Side-chain swaps in a minibinder against a SufE family protein

The target is a SufE family protein from Salinimonas: MLAGKTLSAPDSTNAIAHNEVAGCQSLVYLWASEASHKTACFQGWSDAKIIRGVLAVLLEKANALTYEQVLTFDFALYLDQIGLSRHLSQSRADGITQVISRLKTLAFTLQ

The starting design is an 88-residue minibinder: FSREFKELADRVLDGESHRAAREVAEKSSGPESPEEIRGFFIAFMYFLVFMAEEEGEDAVVEFLRSTFSEEVARVLIRDFRKIMRELQ

A model of the two together, with the target as the first chain:
Amino acid sequence: MLAGKTLSAPDSTNAIAHNEVAGCQSLVYLWASEASHKTACFQGWSDAKIIRGVLAVLLEKANALTYEQVLTFDFALYLDQIGLSRHLSQSRADGITQVISRLKTLAFTLQ
Amino acid sequence: FSREFKELADRVLDGESHRAAREVAEKSSGPESPEEIRGFFIAFMYFLVFMAEEEGEDAVVEFLRSTFSEEVARVLIRDFRKIMRELQ
Repeated sequence: MLAGKTLSAPDSTNAIAHNEVAGCQSLVYLWASEASHKTACFQGWSDAKIIRGVLAVLLEKANALTYEQVLTFDFALYLDQIGLSRHLSQSRADGITQVISRLKTLAFTLQ
Repeated sequence: FSREFKELADRVLDGESHRAAREVAEKSSGPESPEEIRGFFIAFMYFLVFMAEEEGEDAVVEFLRSTFSEEVARVLIRDFRKIMRELQ
């Protein structure tokens, strides 16, 4: 029960097609708001629990970075180096690639 | 993360946990502050909980043993098991 509240589904404001990450087998939302002039607050959700877990690790890193750092950081290598990629099917790995691309698009837009 | 999960992970996190988490995190991104390492630990434990829900606790233990050094794996497995007991 505790884990289910950490990455709650987006509310009606954020559960929109614009925030949906295309190309994922699961339903994935990713959105952001400005936290400071150099940083964002990234949030995400998925109906697949394992993907929510990957999002937790990914967004924890992204939320510690400036916009510039998000744009240049190799998130795929990061996930691989901590071992998470080996537990993803090919379709899930492809979906995470799309999440990373969208993350960088959000950072670029907000900077 | 829910406040409840964060508080649980914080109760589990000790000096050994922090050192293990730093070794994992630093392989990929260089030195990180103690607060960043804490955040990484919490997020990583969260991932392991969902991995356990999908693949089982034994899969998580094998993942940790096959991916990290013996000492790091031992600490992370200990912490993972403490968290799972509290969630039951």

Every structure and outcome here reflects a computer model's view of the interface, and none is a laboratory measurement.

Will Glu32Leu/Phe68Tyr let the binder engage the target more strongly?

Prediction: Yes, more strongly than the starting design. Both swaps lie in binder loops. Leu32 gives up the glutamate's salt bridge to target Lys61. Where Phe68 only grazes target Ile82, Tyr68 rests against it and hydrogen-bonds to its backbone. The added hydroxyl may be useful, but the two swaps' effects cannot be separated. This variant becomes the baseline for further swaps.

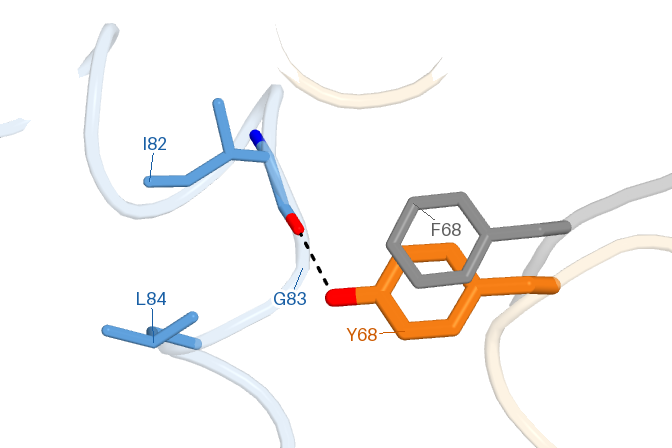
Phe68Tyr, with the binder's old side chain in gray, the new one in orange, and target Ile82, Gly83 and Leu84 in blue. The close-ups each come from a single predicted structure, whose polar contacts are dashed; the text counts only contacts that most of the models share.

Up, down or flat: how does Phe50Leu affect binding?

Prediction: Up. In the binder's third helix, Phe50 lies against target Lys49, Arg52 and Gly53. Leucine keeps the first two contacts and may fit their long side chains better than a rigid ring. Binder Tyr46 gains hydrogen bonds to the backbone of target Thr6 and Leu7, although binder Glu54 loses its salt bridge to target Arg92. Leu50 joins the baseline.

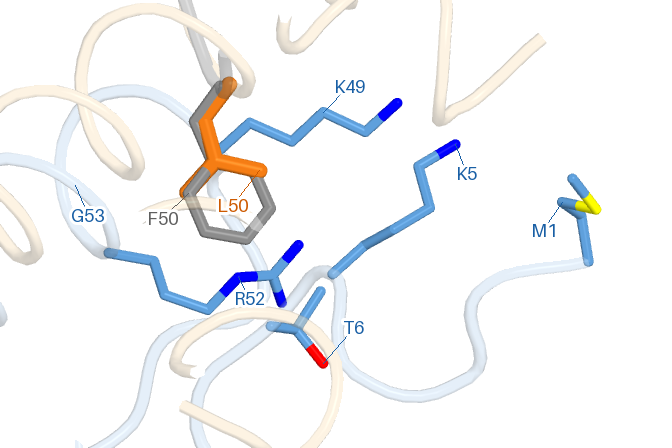
Phe50Leu, with target residues including Lys49, Arg52 and Gly53.

Is binding better after Phe40Ser, or not?

Prediction: It is far worse. Phe40, also in the third helix, presses against target Ile82, whereas serine merely brushes target Glu60. A small polar side chain probably leaves the hydrophobic isoleucine poorly covered. The baseline keeps Phe40.

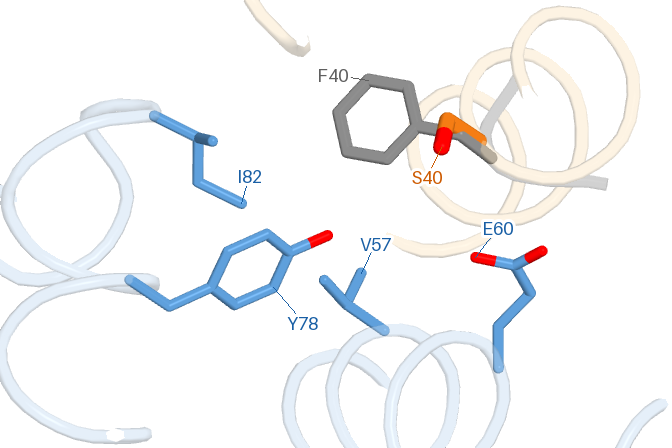
Phe40Ser beside target Val57, Glu60, Tyr78 and Ile82.

Would Ser28Phe/Phe47His help or hurt the interaction?

Prediction: Hurt. In the binder's second helix, Phe28 adds contacts with target Phe73 and Leu77 but loses serine's hydrogen bond to target Gln81. In the third helix, Phe47 covers target Gly53, Val54 and Leu84; histidine stays on Gly53 and hydrogen-bonds to the Val54 backbone, but leaves Leu84. A polar ring may suit this nonpolar patch poorly, though either swap could be responsible. Neither is kept.

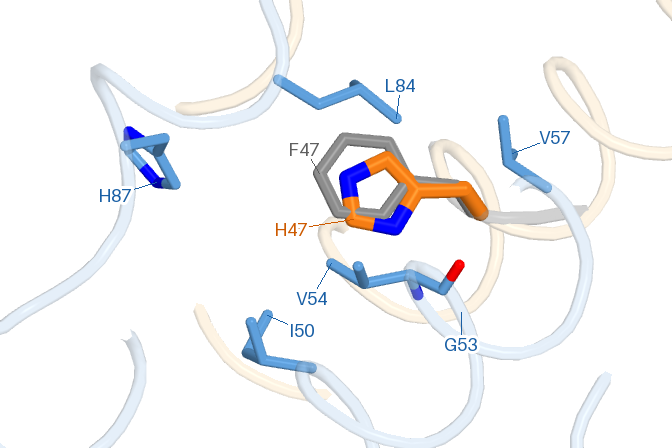
Phe47His, with target residues including Gly53, Val54 and Leu84.

Does Phe47Tyr impair binding to the target?

Prediction: No, binding is left about intact. Tyrosine meets the same target residues, Gly53, Val54 and Leu84. The shared six-membered ring appears to do the work, with no evident benefit from the hydroxyl, so Phe47 stays.

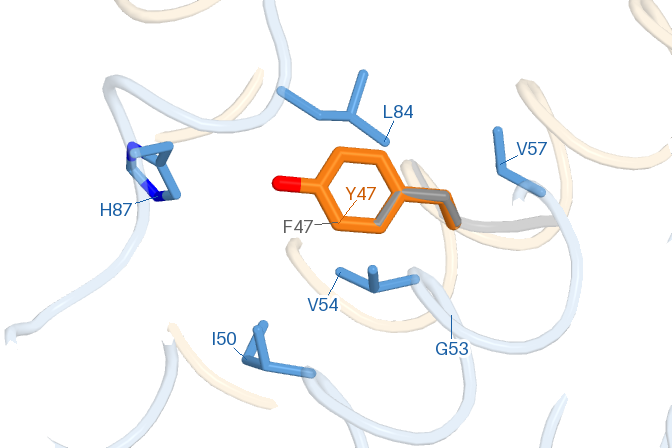
Phe47Tyr amid target Ile50, Gly53, Val54, Val57, Leu84 and His87.

Could Ser28Gln/Phe63Thr boost the binder's affinity?

Prediction: No, it likely reduces binding sharply. Binder Gln28 reaches target Phe73 and Leu77 but abandons Gln81. In the binder's fourth helix, Phe63 lies against target Gly83 and His87; threonine hydrogen-bonds to His87 but loses Gly83, as does binder Thr67. The new bond may be a poor exchange for a broad ring, although the swaps' separate costs are unknown. Both are dropped.

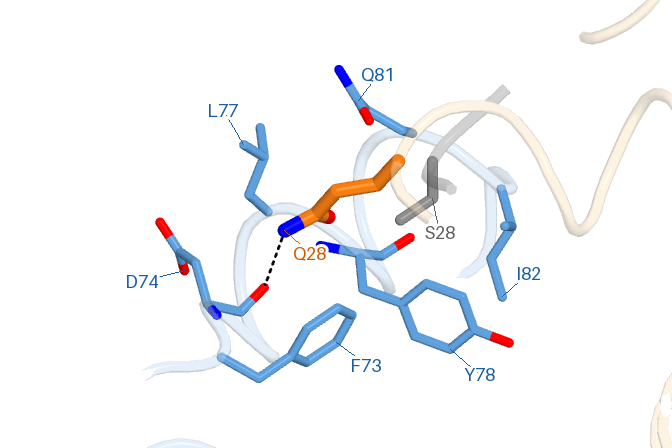
Ser28Gln, with target residues including Phe73, Leu77, Tyr78 and Gln81.

Will Phe47Gly/Glu86Tyr make the binder hold the target more strongly?

Prediction: No, far less strongly. Glycine removes the binder's ring from target Gly53, Val54 and Leu84, and may also loosen the third helix. In the fifth helix, Glu86 skims target Leu2, while tyrosine finds no lasting partner. The binder shifts, pulling its Val24 off target Ile82 and its Ser28 off target Tyr78. The missing ring seems the likelier cause, though it is not tested alone. The baseline stands.

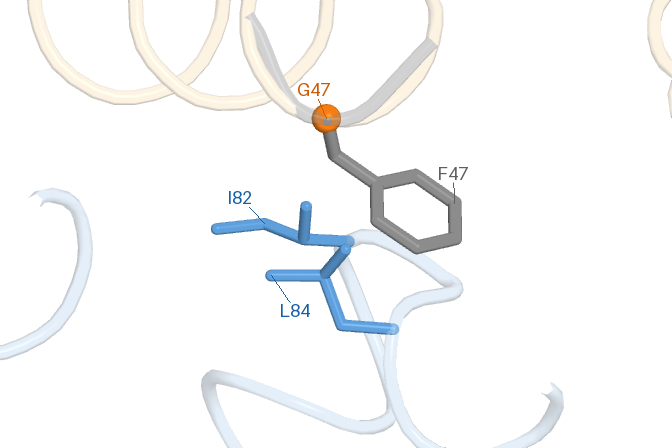
Phe47Gly near target Ile82 and Leu84, with the old binder laid onto the new pose.

Does Gln88Met send binding up or down, or leave it flat?

Prediction: Flat. This is the binder's last residue, and neither side chain makes a persistent contact with the target. Methionine's hydrophobic surface seems to have nothing to cover, and Gln88 remains.

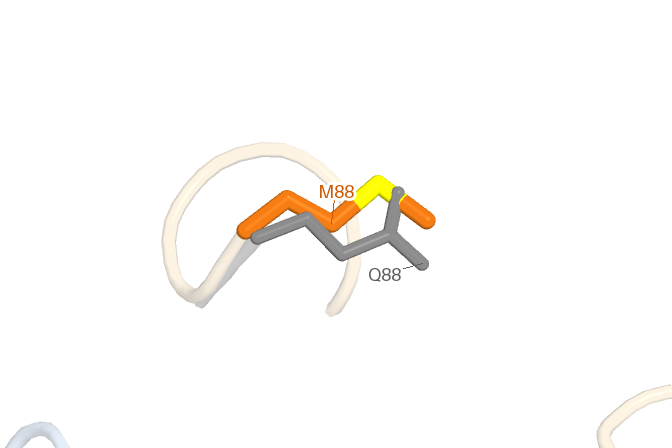
Gln88Met, with no target residue close enough to be drawn.

Is binding better after Phe47Thr/Tyr68Asn?

Prediction: No, it is much worse. Binder Thr47 touches target Ile82 and Leu84 but not Gly53 or Val54, and binder Asn68 loses both the packing and the hydrogen bond at target Ile82. The binder moves, with contact changes like those in the Gly47 variant. That resemblance suggests a large side chain at binder position 47 sets the orientation, though both variants carry a second swap. The pair is set aside.

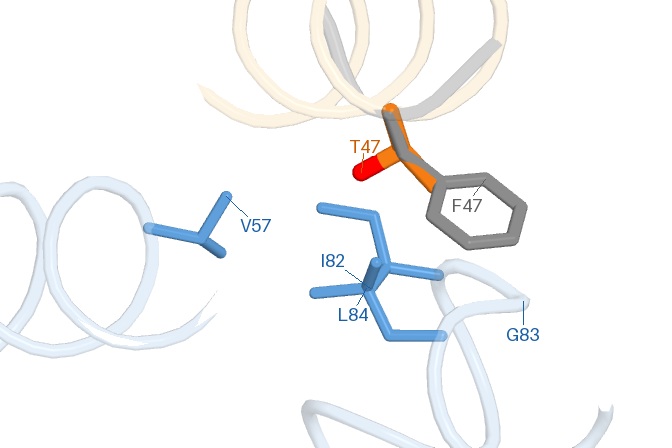
Phe47Thr with target Val57, Ile82, Gly83 and Leu84, the old binder overlaid on the new pose.

Would Phe5Val/Ala43Leu help or hurt the interaction with the target?

Prediction: Hurt, badly. In the binder's first helix, Val5 loses only a faint contact with target Gly4. In the third, Ala43 sits against target Val57 and Glu60, and leucine extends to Gly4, Lys5, Thr6 and Ala56 as well. The binder settles differently, and its Tyr46 loses hold of target Leu7. Leucine may be too bulky here, or removing Phe5 may disturb the binder's fold. Neither swap is carried forward.

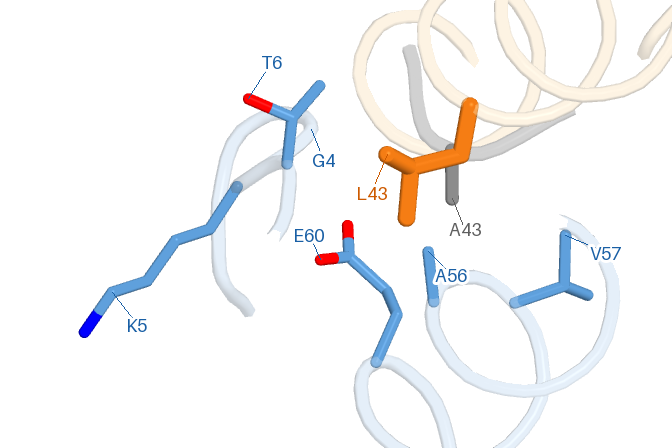
Ala43Leu among target Gly4, Lys5, Thr6, Ala56, Val57 and Glu60.

Does Phe44Leu impair binding?

Prediction: No, binding is essentially preserved. Phe44 in the third helix leans on target Leu84, while leucine makes only light contact with Leu84 and Val57. A smaller hydrophobic residue apparently suffices, but it offers no advantage and Phe44 stays.

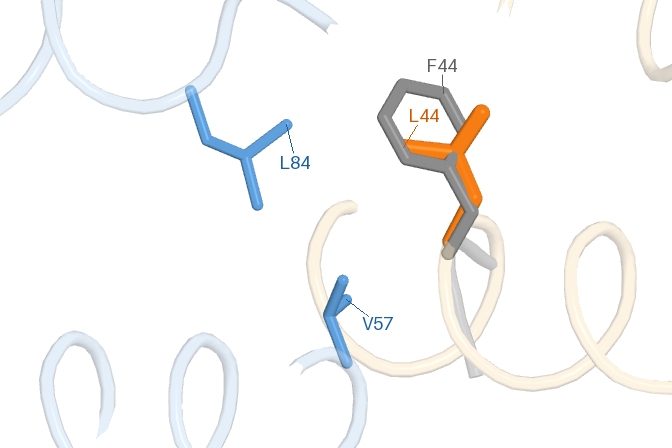
Phe44Leu next to target Val57 and Leu84.

Could Leu50Arg boost affinity for the target?

Prediction: No, binding likely stays level. Binder Arg50 touches target Lys49 and Gly53 and puts a positive charge near target Arg52, while binder Glu53 loses its salt bridge to Lys49. These changes look unfavorable, so the contacts do not explain the tolerance. Leu50 is retained.

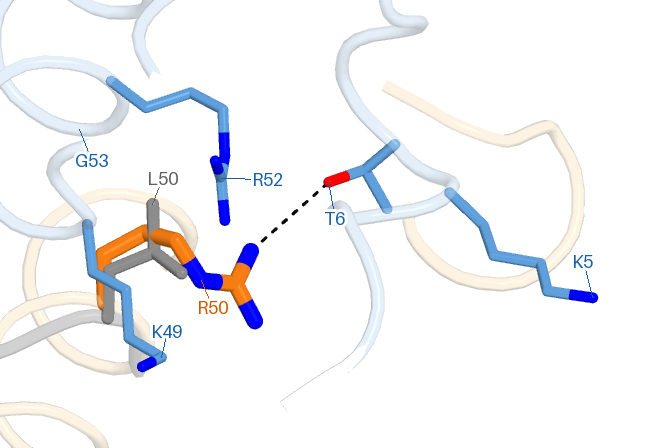
Leu50Arg with target Lys5, Thr6, Lys49, Arg52 and Gly53.

Will Phe40Val let the binder engage the target more strongly?

Prediction: No, much less strongly. Valine scarcely reaches target Ile82, and binder Thr67 loses contact with target Gly83. Together with the serine result, this suggests that binder position 40 needs phenylalanine's reach as well as its hydrophobicity. The baseline is unchanged.

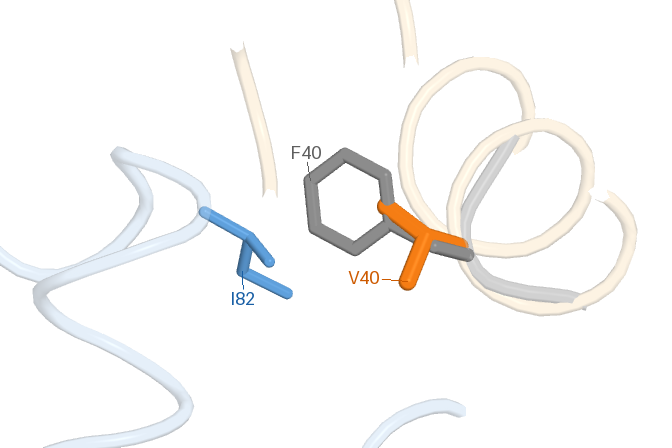
Phe40Val near target Ile82, with the old binder superimposed on the new pose.

Up, down or flat: what does Leu32Ile do to binding?

Prediction: Flat. From this binder loop, either side chain only grazes target Lys61. Moving the branch point probably matters little in so loose a contact, and Leu32 stays.

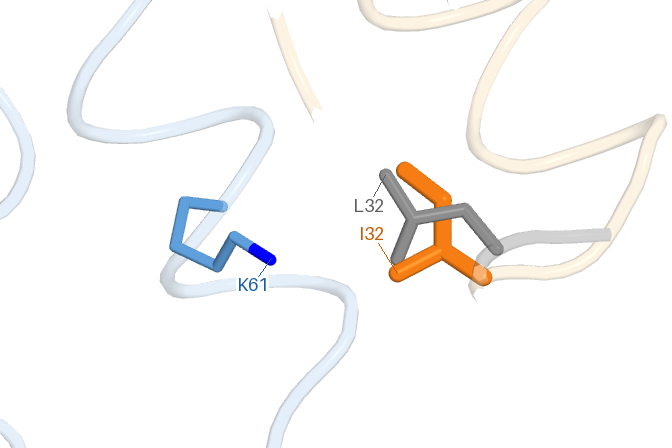
Leu32Ile beside target Lys61.

Is binding better after Phe40Trp/Leu50Asp, or not?

Prediction: It is far worse. Binder Trp40 trades firm packing against target Ile82 for glancing contacts with Glu60, Tyr78 and Ile82. Binder Asp50 forms a salt bridge with target Arg52, though aspartate generally favors helices less than leucine does. The sensitivity of position 40 points to a poorly fitting larger ring, but Asp50 could share the blame. Both are dropped.

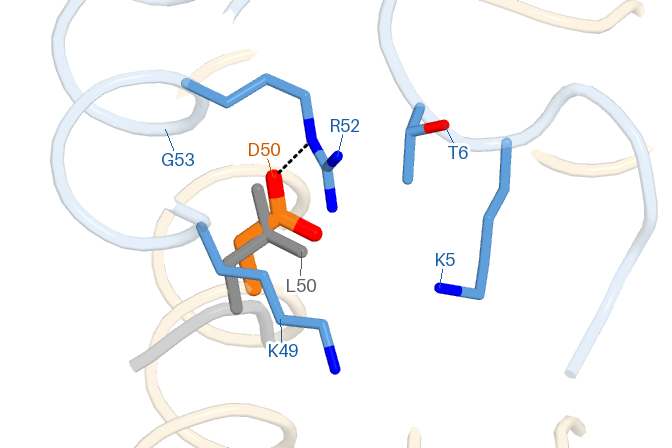
Leu50Asp, with target residues including Lys49, Arg52 and Gly53.

Would Tyr68Ile help or hurt the interaction?

Prediction: Neither, really. Isoleucine gives up the tyrosine's packing and hydrogen bond at target Ile82, while binder Ala43 gains contact with target Ala56. The tyrosine's contacts thus seem dispensable, a reason not to credit them alone for the gain from Glu32Leu/Phe68Tyr. Tyr68 remains in the baseline.

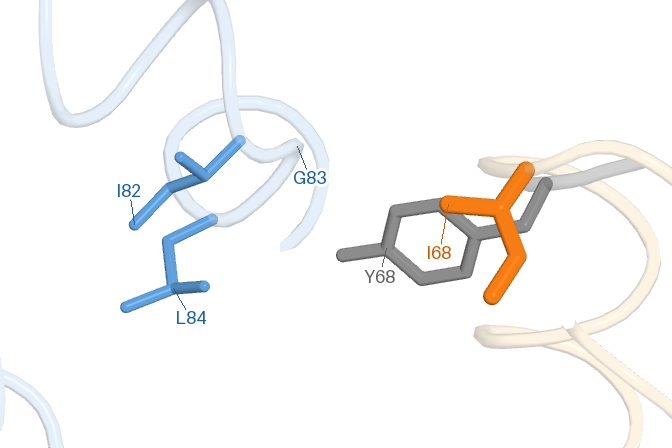
Tyr68Ile alongside target Ile82, Gly83 and Leu84.

Does Phe1Met impair binding to the target?

Prediction: No, it improves binding. At the binder's N-terminus, Phe1 rests on target Ala56. Met1 instead forms a backbone-to-backbone hydrogen bond with target Leu7. Binder Ala43 picks up target Ala56, and binder Tyr46 loses its hydrogen bonds to target Thr6 and Leu7. Because the new bond uses main-chain atoms, methionine may help indirectly, by letting the terminus lie differently. Met1 enters the baseline.

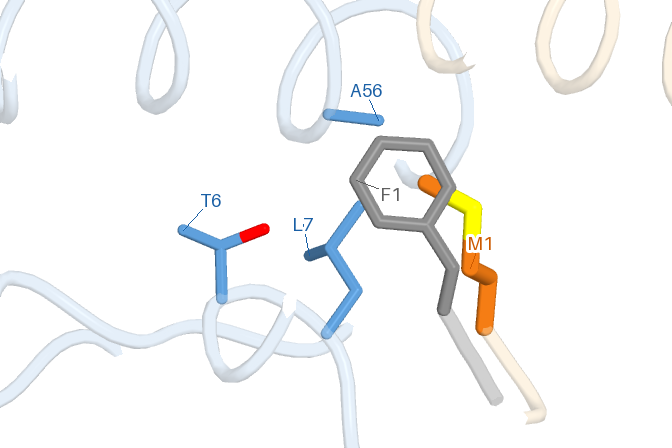
Phe1Met with target Thr6, Leu7 and Ala56.

Could Glu55His strengthen the binder's grip?

Prediction: No, binding likely holds steady. Glu55, in the third helix, has a salt bridge to target Arg92 and a hydrogen bond to target His87. Histidine exchanges both for contact with target Ile50. Either the trade is even or these polar links contribute little. Glu55 is kept.

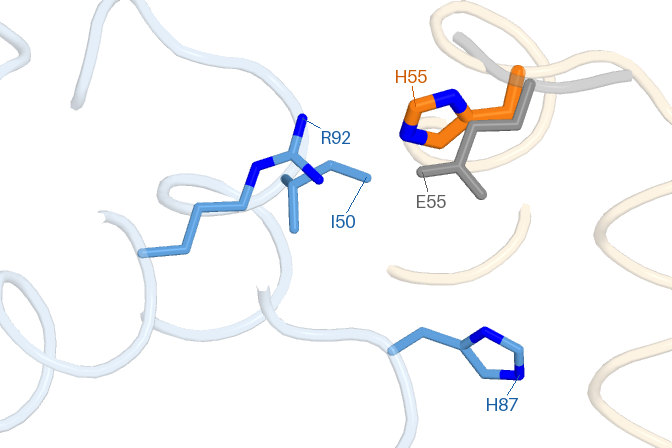
Glu55His near target Ile50, His87 and Arg92.

Will Glu53Ile/Glu55Gly let the binder engage the target more strongly?

Prediction: No, about as strongly. In the third helix, Ile53 loses the salt bridge to target Lys49 but still lies against it, and also reaches target Leu7. Binder Gly55 lets go of target His87 and Arg92. Water may compete with these salt bridges enough to limit their value, or the new packing may compensate. Neither swap is adopted.

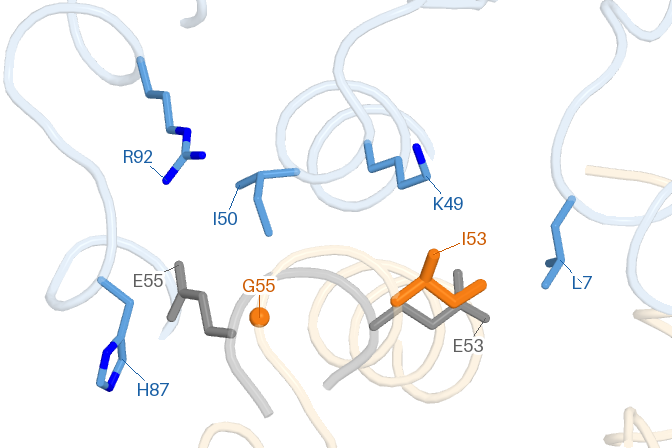
Glu53Ile/Glu55Gly with target Leu7, Lys49, Ile50, His87 and Arg92.

The best design overall carries Phe1Met/Glu32Leu/Phe50Leu/Phe68Tyr. Its interface is modelled with confidence, and it is predicted to bind far better than the starting design.

Its sequence is: MSREFKELADRVLDGESHRAAREVAEKSSGPLSPEEIRGFFIAFMYFLVLMAEEEGEDAVVEFLRSTYSEEVARVLIRDFRKIMRELQ

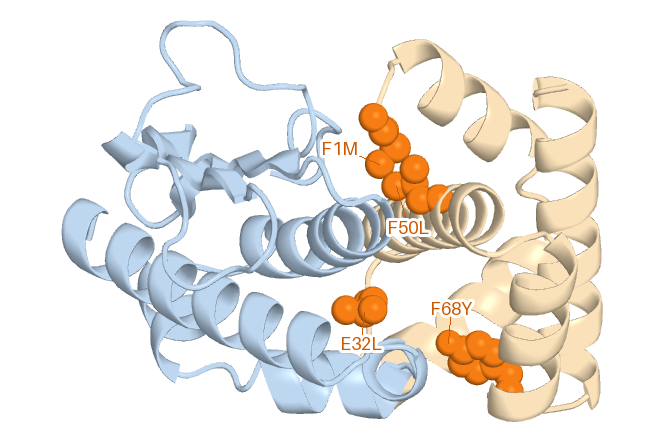
The final complex, with the target in pale blue, the binder in pale orange and the side chains that differ from the start as orange spheres.

What does this target want from a binder? The predictions favor well-fitted hydrophobic side chains along the binder's third helix. The clearest case is Phe40 against target Ile82, where serine and valine each cost a great deal. Binder position 47 favors phenylalanine or tyrosine over target Gly53, Val54 and Leu84. Leucine is preferred to phenylalanine at binder position 50, beside target Lys49 and Arg52, and arginine does about as well as leucine. Methionine is favored over phenylalanine at the binder's N-terminus, and its Leu32 and Tyr68 are favored as a pair, though either can become isoleucine.

With less certainty, since the evidence comes from paired swaps, the predictions favor keeping the binder's small Ala43 against target Val57 and Glu60, its Ser28 bonded to target Gln81, and its Phe63 over target Gly83 and His87. Binder positions 44, 53, 55 and 88 tolerate the swaps tried. The models argue against shrinking the binder's rings at 40 and 47, and suggest caution with extra bulk at 40 or 43 and with giving up close hydrophobic packing for a new hydrogen bond or salt bridge.